# Side-chain swaps in a nanobody against a Streptomyces toxin

The target is a type II toxin-antitoxin system RelE/ParE family toxin from Streptomyces.

Target sequence: MTGWEFEYDGHALASWSALPAEQRLHLDGIAARLVAAAEVKYPDDPEYGDPGVSALLQVAETPWVVSYQLHRPRRRVYIVQILGPSA

Starting nanobody, numbered sequentially along the chain: QVQLVESGGGLVQAGGSLRLSCAASGSTSSIIGYGWYRQAPGKQRDFLAVITSLGGTFYADSVKGRFTISRDNAKNTAYLQMNSLKVEDTAVYYCAAWTLENLDKGYWGQGTQVTVSS

Co-folded model of the target and the binder:
């Protein structure tokens, strides 16, 4: 069984890469626990006819708001936008 | 509800090793993952490692290859094996645990001091 992982994608990757190391670590911690949650919520592949890609979701942990999507066939949490004081 | 207690901290020479333990009690079957963090004086709490319920692991680049997170579900305990310790690893180390209903804040221990002397 392939495990879930996270990736910073597009604009979020650029934003994350420009942050100081301490802030990058904070965001990685947020992303890792989204993976832990996805593993429990979606242990199986999506049903036939379901592409298995979520709507845009958000999680907030001061000072950050993180926008992400769950891609069940690839078992990826895609971080697509990061909003915060330095992003 | 989950309670976490860290242990295993102390004073160690640079190059040495320590193993931290995080004992969970309460609603432990709800835990979807454990994490280890650290905080040096005057700094933010830094992410170090996460282990998921399926055993997947994620590490901060600064500790990858030196630190290993593990868990023993029968004992409801997470561990952080720290090798090749450096003076800059000196910090208070915190354990965290998350559940689906408490994913934002999580549950946190009181911390254990690790001091690495040169």
């Amino acid at each position: 069984m392939t495990g879930w992982e996270f990736e910073y994608d597009g604009h979020a990757l650029a934003s994350w890469s420009a942050l100081p190391a301490e802030q990058r670590l904070h965001l990685d911690g947020i992303a890792a626990r989204l993976v832990a949650a996805a593993e429990v919520k979606y242990p199986d592949d999506p049903e036939y006819g379901d592409p298995g890609v979520s709507a845009l979701l958000q999680v907030a942990e001061t000072p950050w708001v993180v926008s992400y999507q769950l891609h069940r066939p690839r078992r990826r949490v895609y971080i697509v936008q990061i909003l915060g004081p330095s992003a | 509800q989950v309670q976490l207690v860290e242990s295993g901290g102390g004073l160690v020479q640079a190059g040495g090793s320590l193993r931290l333990s995080c004992a969970a009690s309460g609603s432990t079957s709800s835990i979807i993952g454990y994490g280890w963090y650290r905080q040096a004086p005057g700094k933010q709490r830094d992410f170090l490692a996460v282990i998921t319920s399926l055993g997947g692991t994620f590490y901060a680049d600064s500790v990858k290859g030196r630190f290993t997170i593990s868990r023993d579900n029968a004992k409801n305990t997470a561990y952080l094996q720290m090798n090749s310790l450096k003076v800059e690893d000196t910090a208070v180390y915190y354990c965290a645990a998350w559940t689906l209903e408490n994913l934002d804040k999580g549950y946190w221990g009181q911390g254990t001091q690790v001091t690495v002397s040169s």

All structures and binding changes here are computed predictions, not lab measurements.

## The CDR loops and the target's helix

Swapping Leu100 to Tyr in CDR3 seems to cut predicted affinity sharply. Leucine rests against Ala37 and Val40 on a target helix, whereas the tyrosine variant cannot be placed on the target with confidence. A bulky aromatic ring may suit this small hydrophobic patch poorly. The starting design remains the baseline, the best design so far.

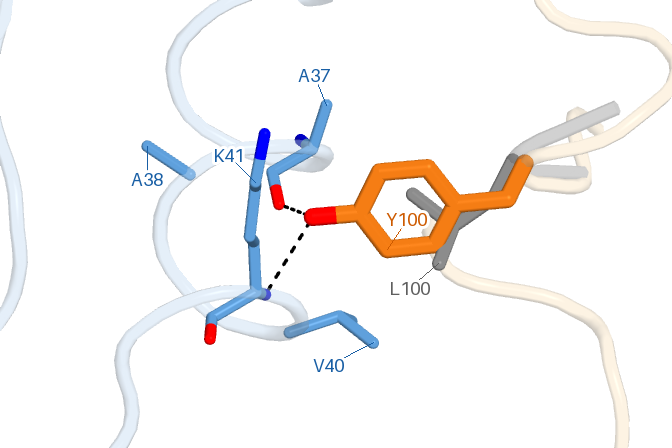
Leu100 to Tyr near the target's Ala37, Val40 and Lys41, with the old side chain gray, the new one orange and target residues blue. Here and below, any dashes link polar atoms that lie close in one sampled model; only those that persist from model to model count as bonds in the text.

For the Leu54 to Ile variant, in CDR2, predicted binding is far weaker than the baseline's. Leucine lies against the target's Glu39, and with isoleucine no reliable pose emerges. The two are isomers, so isoleucine's branch next to the backbone may be the trouble. Leu54 stays.

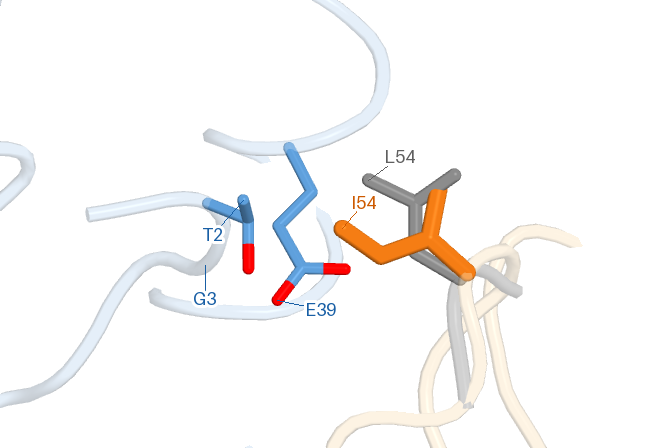
Leu54 to Ile, with the target's Thr2, Gly3 and Glu39.

The Ile32 to Leu variant, in CDR1, shows greatly reduced binding in the prediction. Isoleucine covers the target's Ala36, Ala37 and Val40, while leucine leaves the complex without a dependable arrangement. Both are hydrophobic, which suggests that this patch is particular about shape. The swap is dropped.

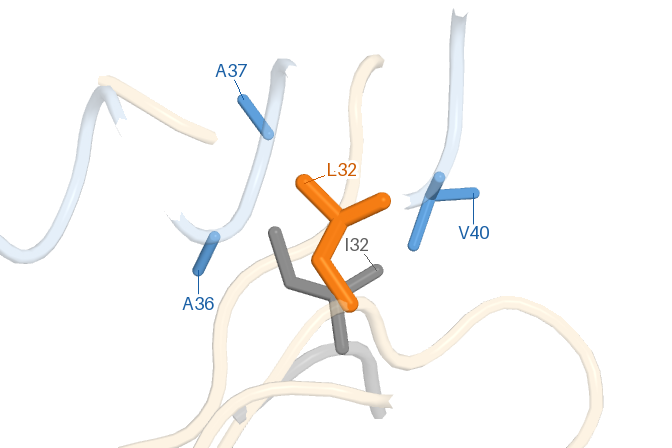
Ile32 to Leu, with the target's Ala36, Ala37 and Val40.

## CDR2 and the target's glutamates

Gly56 to Arg is predicted to enhance affinity. Glycine has no consistent contact with the target. Arginine forms salt bridges with the target's Glu5 and Glu39, hydrogen-bonds to its Trp4 backbone and leans on its Gly3. A long, positive side chain plausibly suits this acidic spot, though the nanobody's Phe47 loses touch with the target's Asp28. This variant becomes the baseline.

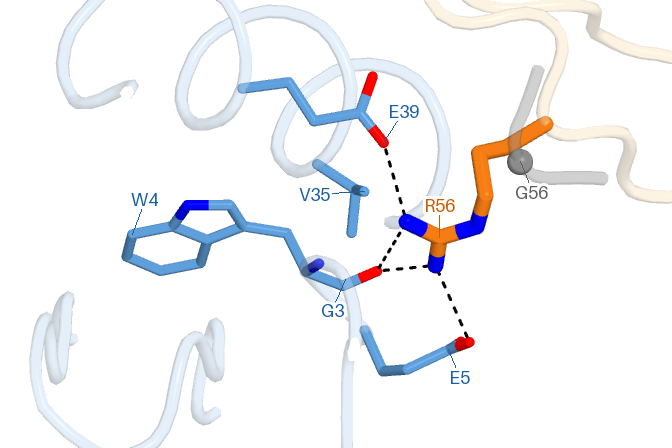
Gly56 to Arg, with the target's Gly3, Trp4, Glu5 and Glu39.

With Arg56 to Met, modelled binding is weaker than that of the new baseline. Methionine still reaches the target's Gly3, but the salt bridges and the hydrogen bond are gone. In this design, length without charge or hydrogen-bond donors appears to be a poor substitute, so Arg56 is kept.

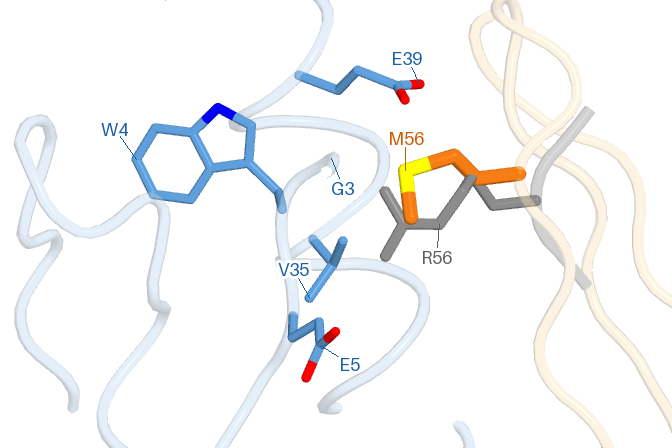
Arg56 to Met, with the target's Gly3, Trp4, Glu5 and Glu39.

## Leucines in CDR3 and CDR2

The Leu100 to Phe variant shows reduced predicted binding. In the current baseline, leucine touches only the target's Ala37, while phenylalanine also reaches its Val40 and Lys41. The wider contact does not explain the loss, but together with the tyrosine result it hints that rings fit badly here. Leu100 is retained.

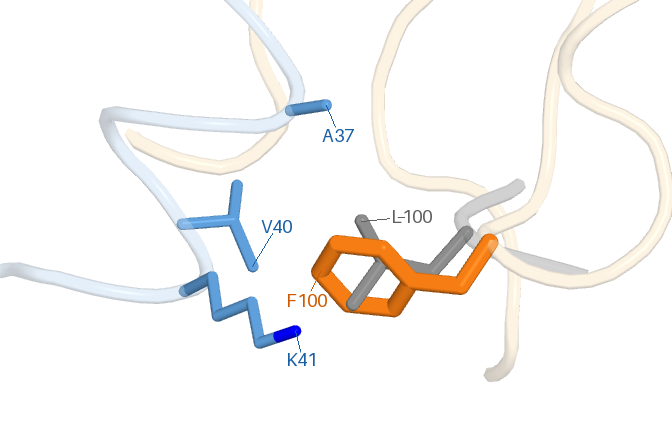
Leu100 to Phe, with the target's Ala37, Val40 and Lys41.

Leu103 to Gln, also in CDR3, seems to diminish computed affinity severely. Leucine sits against the target's Arg33 and Ala37, and its backbone hydrogen-bonds to that arginine. The glutamine variant has no trustworthy pose. A polar amide is probably a poor partner for alanine's methyl group and the hydrocarbon stem of arginine. The baseline is unchanged.

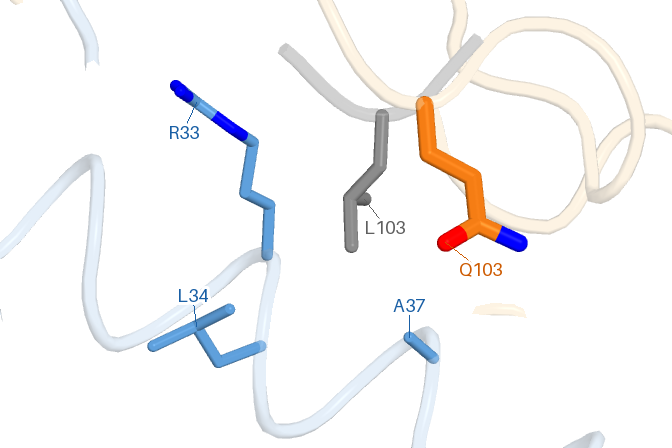
Leu103 to Gln, with the variant laid onto the earlier design's pose beside the target's Arg33, Leu34 and Ala37.

Back in CDR2, the Leu54 to Arg variant has predicted binding on par with the baseline's. Arginine lies along the target's Glu39 as leucine does, with no salt bridge despite the opposite charges. Neither residue branches beside the backbone, which may be why both are tolerated where isoleucine is not. With nothing gained, leucine stays.

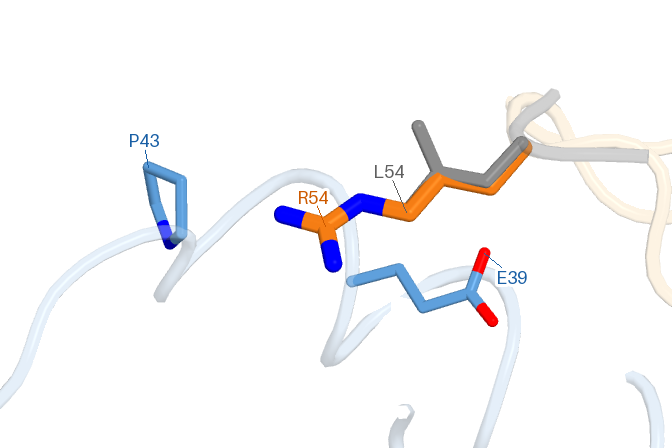
Leu54 to Arg, with the target's Glu39 and Pro43.

The Leu103 to Phe variant shows weaker binding in the model. It preserves the backbone hydrogen bond and the packing against the target's Arg33 and Ala37, and extends to its Leu34 and Val59. These contacts give no clear reason for the decline, though the ring may be too bulky to sit comfortably. It is not carried forward.

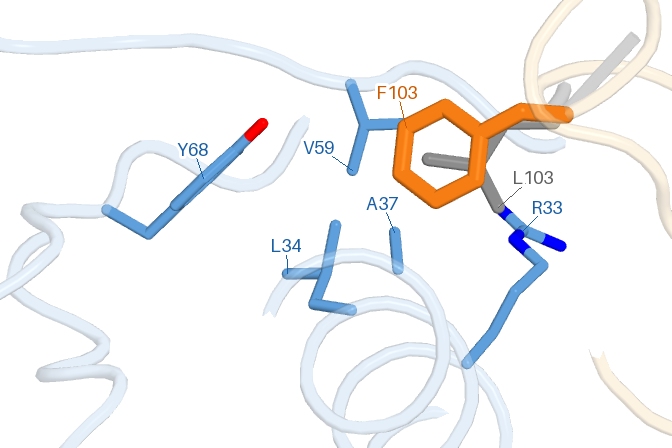
Leu103 to Phe, with the target's Arg33, Leu34, Ala37 and Val59.

## Around the target's Ala32 and Arg33

Val50 to Leu, in CDR2, seems to raise predicted affinity substantially. Valine touches only the target's Ala32, while leucine, a carbon longer, also reaches its Arg33. The extra length probably fills space against the helix, next to a residue that CDR3 already grips. The baseline now carries both Leu50 and Arg56.

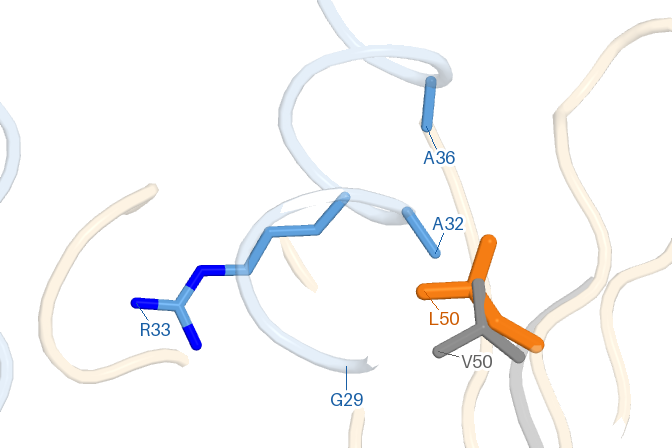
Val50 to Leu, with the target's Gly29, Ala32, Arg33 and Ala36.

For Trp98 to Gln, in CDR3, expected binding is about level with the baseline's. Tryptophan packs against the target's Arg33; glutamine does too, and adds a hydrogen bond to that residue's backbone. Elsewhere, the nanobody's Leu54 gains a backbone hydrogen bond to the target's Glu39, while its Leu103 stops packing against Arg33. The gains and losses may cancel, and the large ring appears dispensable. Trp98 remains in the baseline.

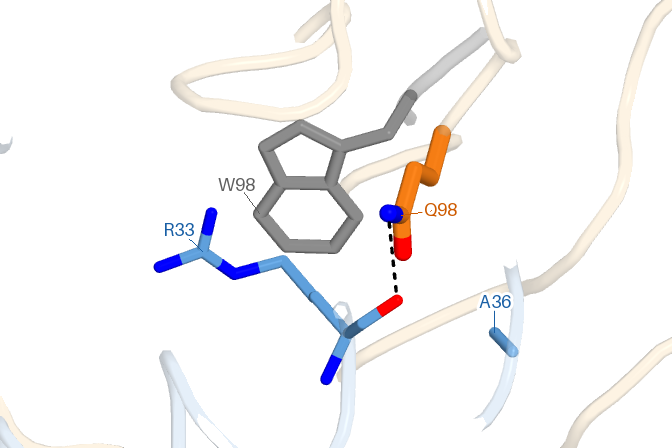
Trp98 to Gln, with the target's Arg33 and Ala36.

The Ile32 to Gln variant shows a steep fall in predicted binding. Isoleucine's contacts with the target's Ala36, Ala37 and Val40 give way to an uncertain pose. Those nonpolar side chains offer an amide nothing to bond with. Given the leucine result, the site seems to need both isoleucine's hydrophobic character and its shape, and Ile32 stays.

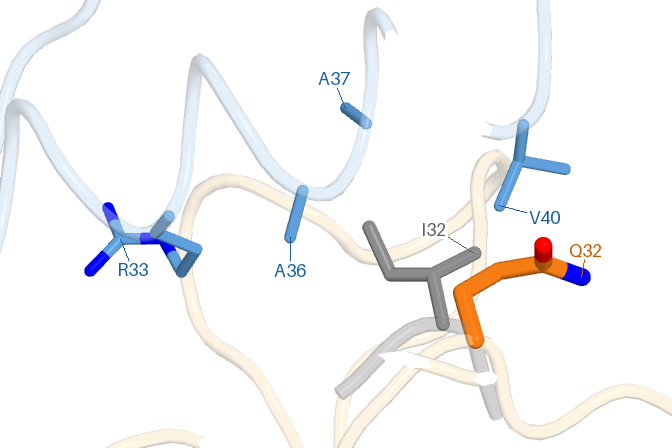
Ile32 to Gln, with the target's Ala36, Ala37 and Val40.

Phe58 to Ala, in CDR2, is predicted to diminish affinity greatly. The ring nestles against the target's Phe6, Ala32 and Val35, whereas alanine makes no lasting contact. Other nanobody residues lose their hold too: Phe47 on the target's Gly29, Leu50 on its Arg33, and Thr52's hydrogen bond to its Glu39. The nanobody's Asp104 picks up the target's Val59 and the backbone of its Ala60, without making up the loss. The ring likely anchors the whole pose, and it is kept.

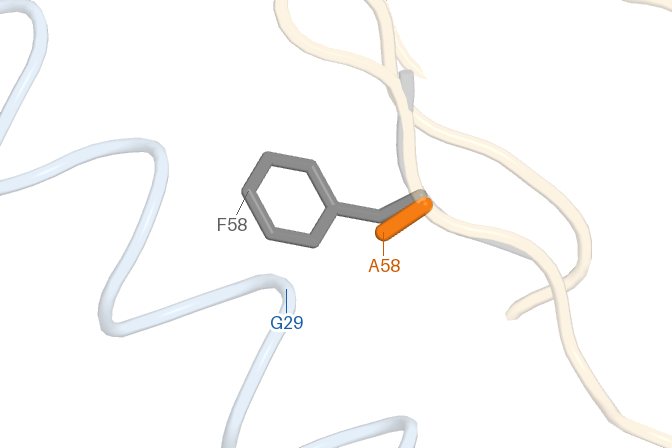
Phe58 to Ala, with the old binder laid onto the new pose and the target's Gly29 drawn.

With Trp98 to Glu, computed binding is far weaker than the baseline's. Glutamate still lies against the target's Arg33 but forms no salt bridge, and the nanobody's Asp104 loses its backbone hydrogen bond to that arginine. Since the similarly sized glutamine is tolerated, the charge is the likely problem, perhaps because it is costly to bury without a partner. The swap is discarded.

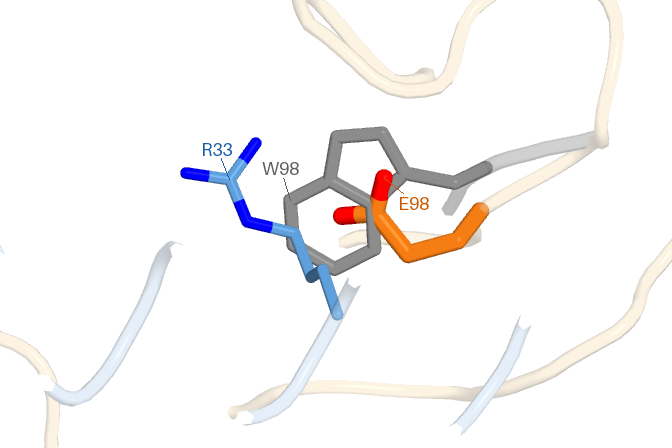
Trp98 to Glu, with the target's Arg33.

## The target's strands and neighboring helix

The Asp104 to Ile variant, in CDR3, shows improved binding in the prediction. Aspartate contributes only a backbone hydrogen bond to the target's Arg33. Isoleucine keeps that bond and adds packing against Val59 and Glu61 on a target strand, while the nanobody's Leu54 gains a backbone hydrogen bond to the target's Glu39. The benefit may come from covering the valine and removing a negative charge near Glu61. Ile104 joins the baseline.

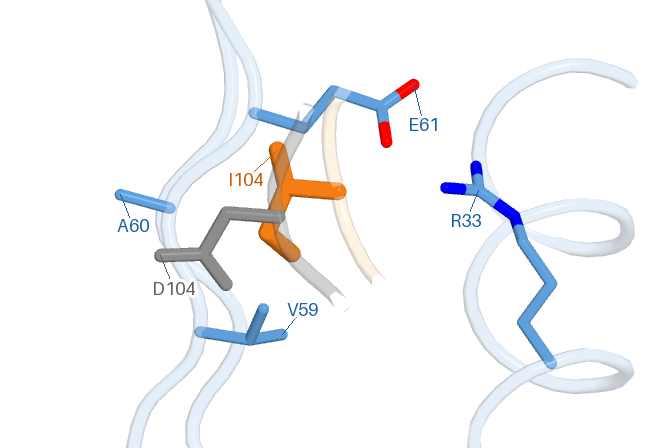
Asp104 to Ile, with the target's Arg33, Val59, Ala60 and Glu61.

Arg56 to Ala seems to leave predicted affinity intact. In this baseline, arginine's packing and salt bridge involve only the target's Glu5. Alanine gives these up and just grazes the target's Glu39, while the nanobody's Phe47 gains contact with the target's Leu25. Arginine's earlier advantage over glycine and methionine may matter less with Leu50 and Ile104 in place, though the contacts do not settle this. Arg56 stays.

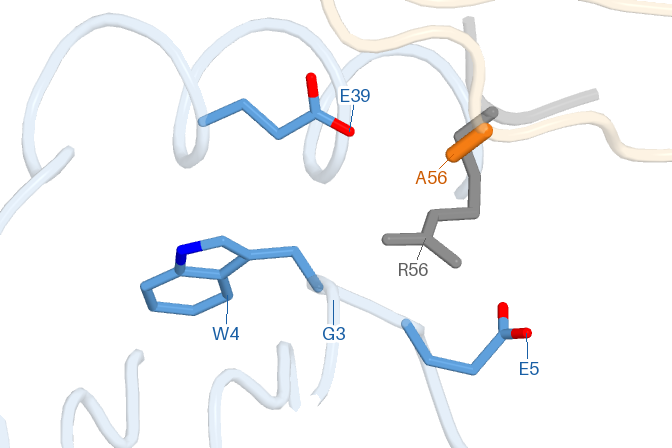
Arg56 to Ala, with the target's Gly3, Trp4, Glu5 and Glu39.

For the Leu103 to Ile variant, modelled binding roughly matches the baseline's. Isoleucine retains the backbone hydrogen bond and the packing with the target's Arg33, but loses its Ala37. Set beside glutamine and phenylalanine, this suggests that a medium-sized aliphatic side chain matters more here than exact shape. Leu103 is kept.

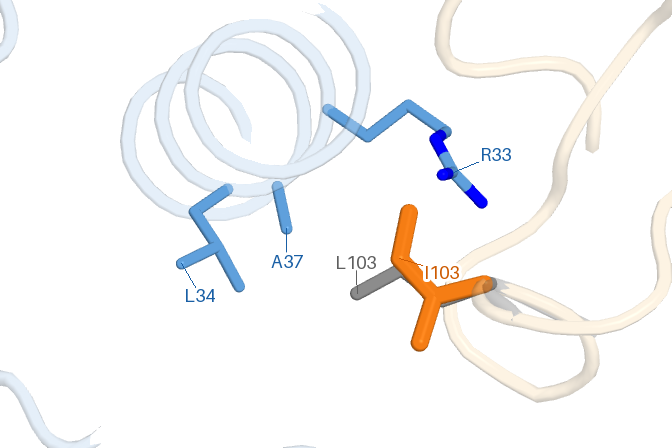
Leu103 to Ile, with the target's Arg33, Leu34 and Ala37.

## The whole interface

The best design combines Val50 to Leu, Gly56 to Arg and Asp104 to Ile. Its interface is modelled with confidence, and it is predicted to bind far better than the starting nanobody.

Final sequence: QVQLVESGGGLVQAGGSLRLSCAASGSTSSIIGYGWYRQAPGKQRDFLALITSLGRTFYADSVKGRFTISRDNAKNTAYLQMNSLKVEDTAVYYCAAWTLENLIKGYWGQGTQVTVSS

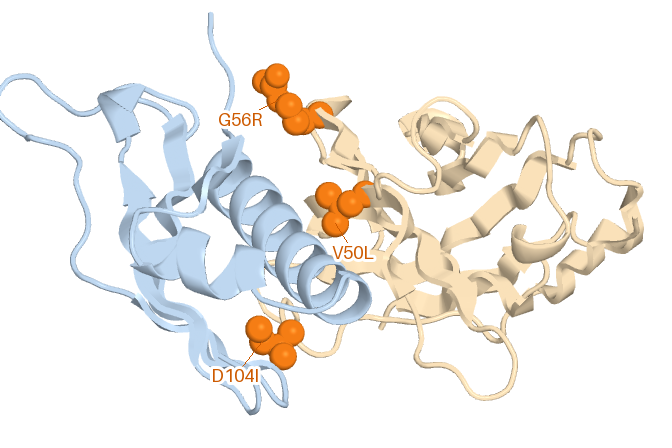
The final complex, with the target pale blue, the nanobody pale orange and side chains that differ from the start as orange spheres.

The predictions favor a binder that covers the target's helix from Ala32 to Val40 with well-fitted hydrophobic side chains. On the nanobody, that means isoleucine at 32, a phenylalanine anchor at 58, leucine at 50 and 100, and leucine or isoleucine at 103. Isoleucine at 104 extends this coverage to the neighboring strand.

The target's Arg33 is a hub, receiving backbone hydrogen bonds from nanobody positions 103 and 104 and packing from 50, 98 and 103. Position 98 accepts neutral tryptophan or glutamine. The target's Glu39 hydrogen-bonds with the nanobody's Thr52, which was never varied, and with the backbone at 54, where leucine or arginine serves. Arginine at 56 suits the nearby acidic surface, although alanine does about as well in the best design.

The predictions argue against aromatic rings at nanobody positions 100 and 103, glutamine at 32 and 103, glutamate at 98, methionine at 56 and trimming Phe58 to alanine. They also disfavor leucine at 32 and isoleucine at 54, where even a swap between isomers brings a large loss in predicted binding.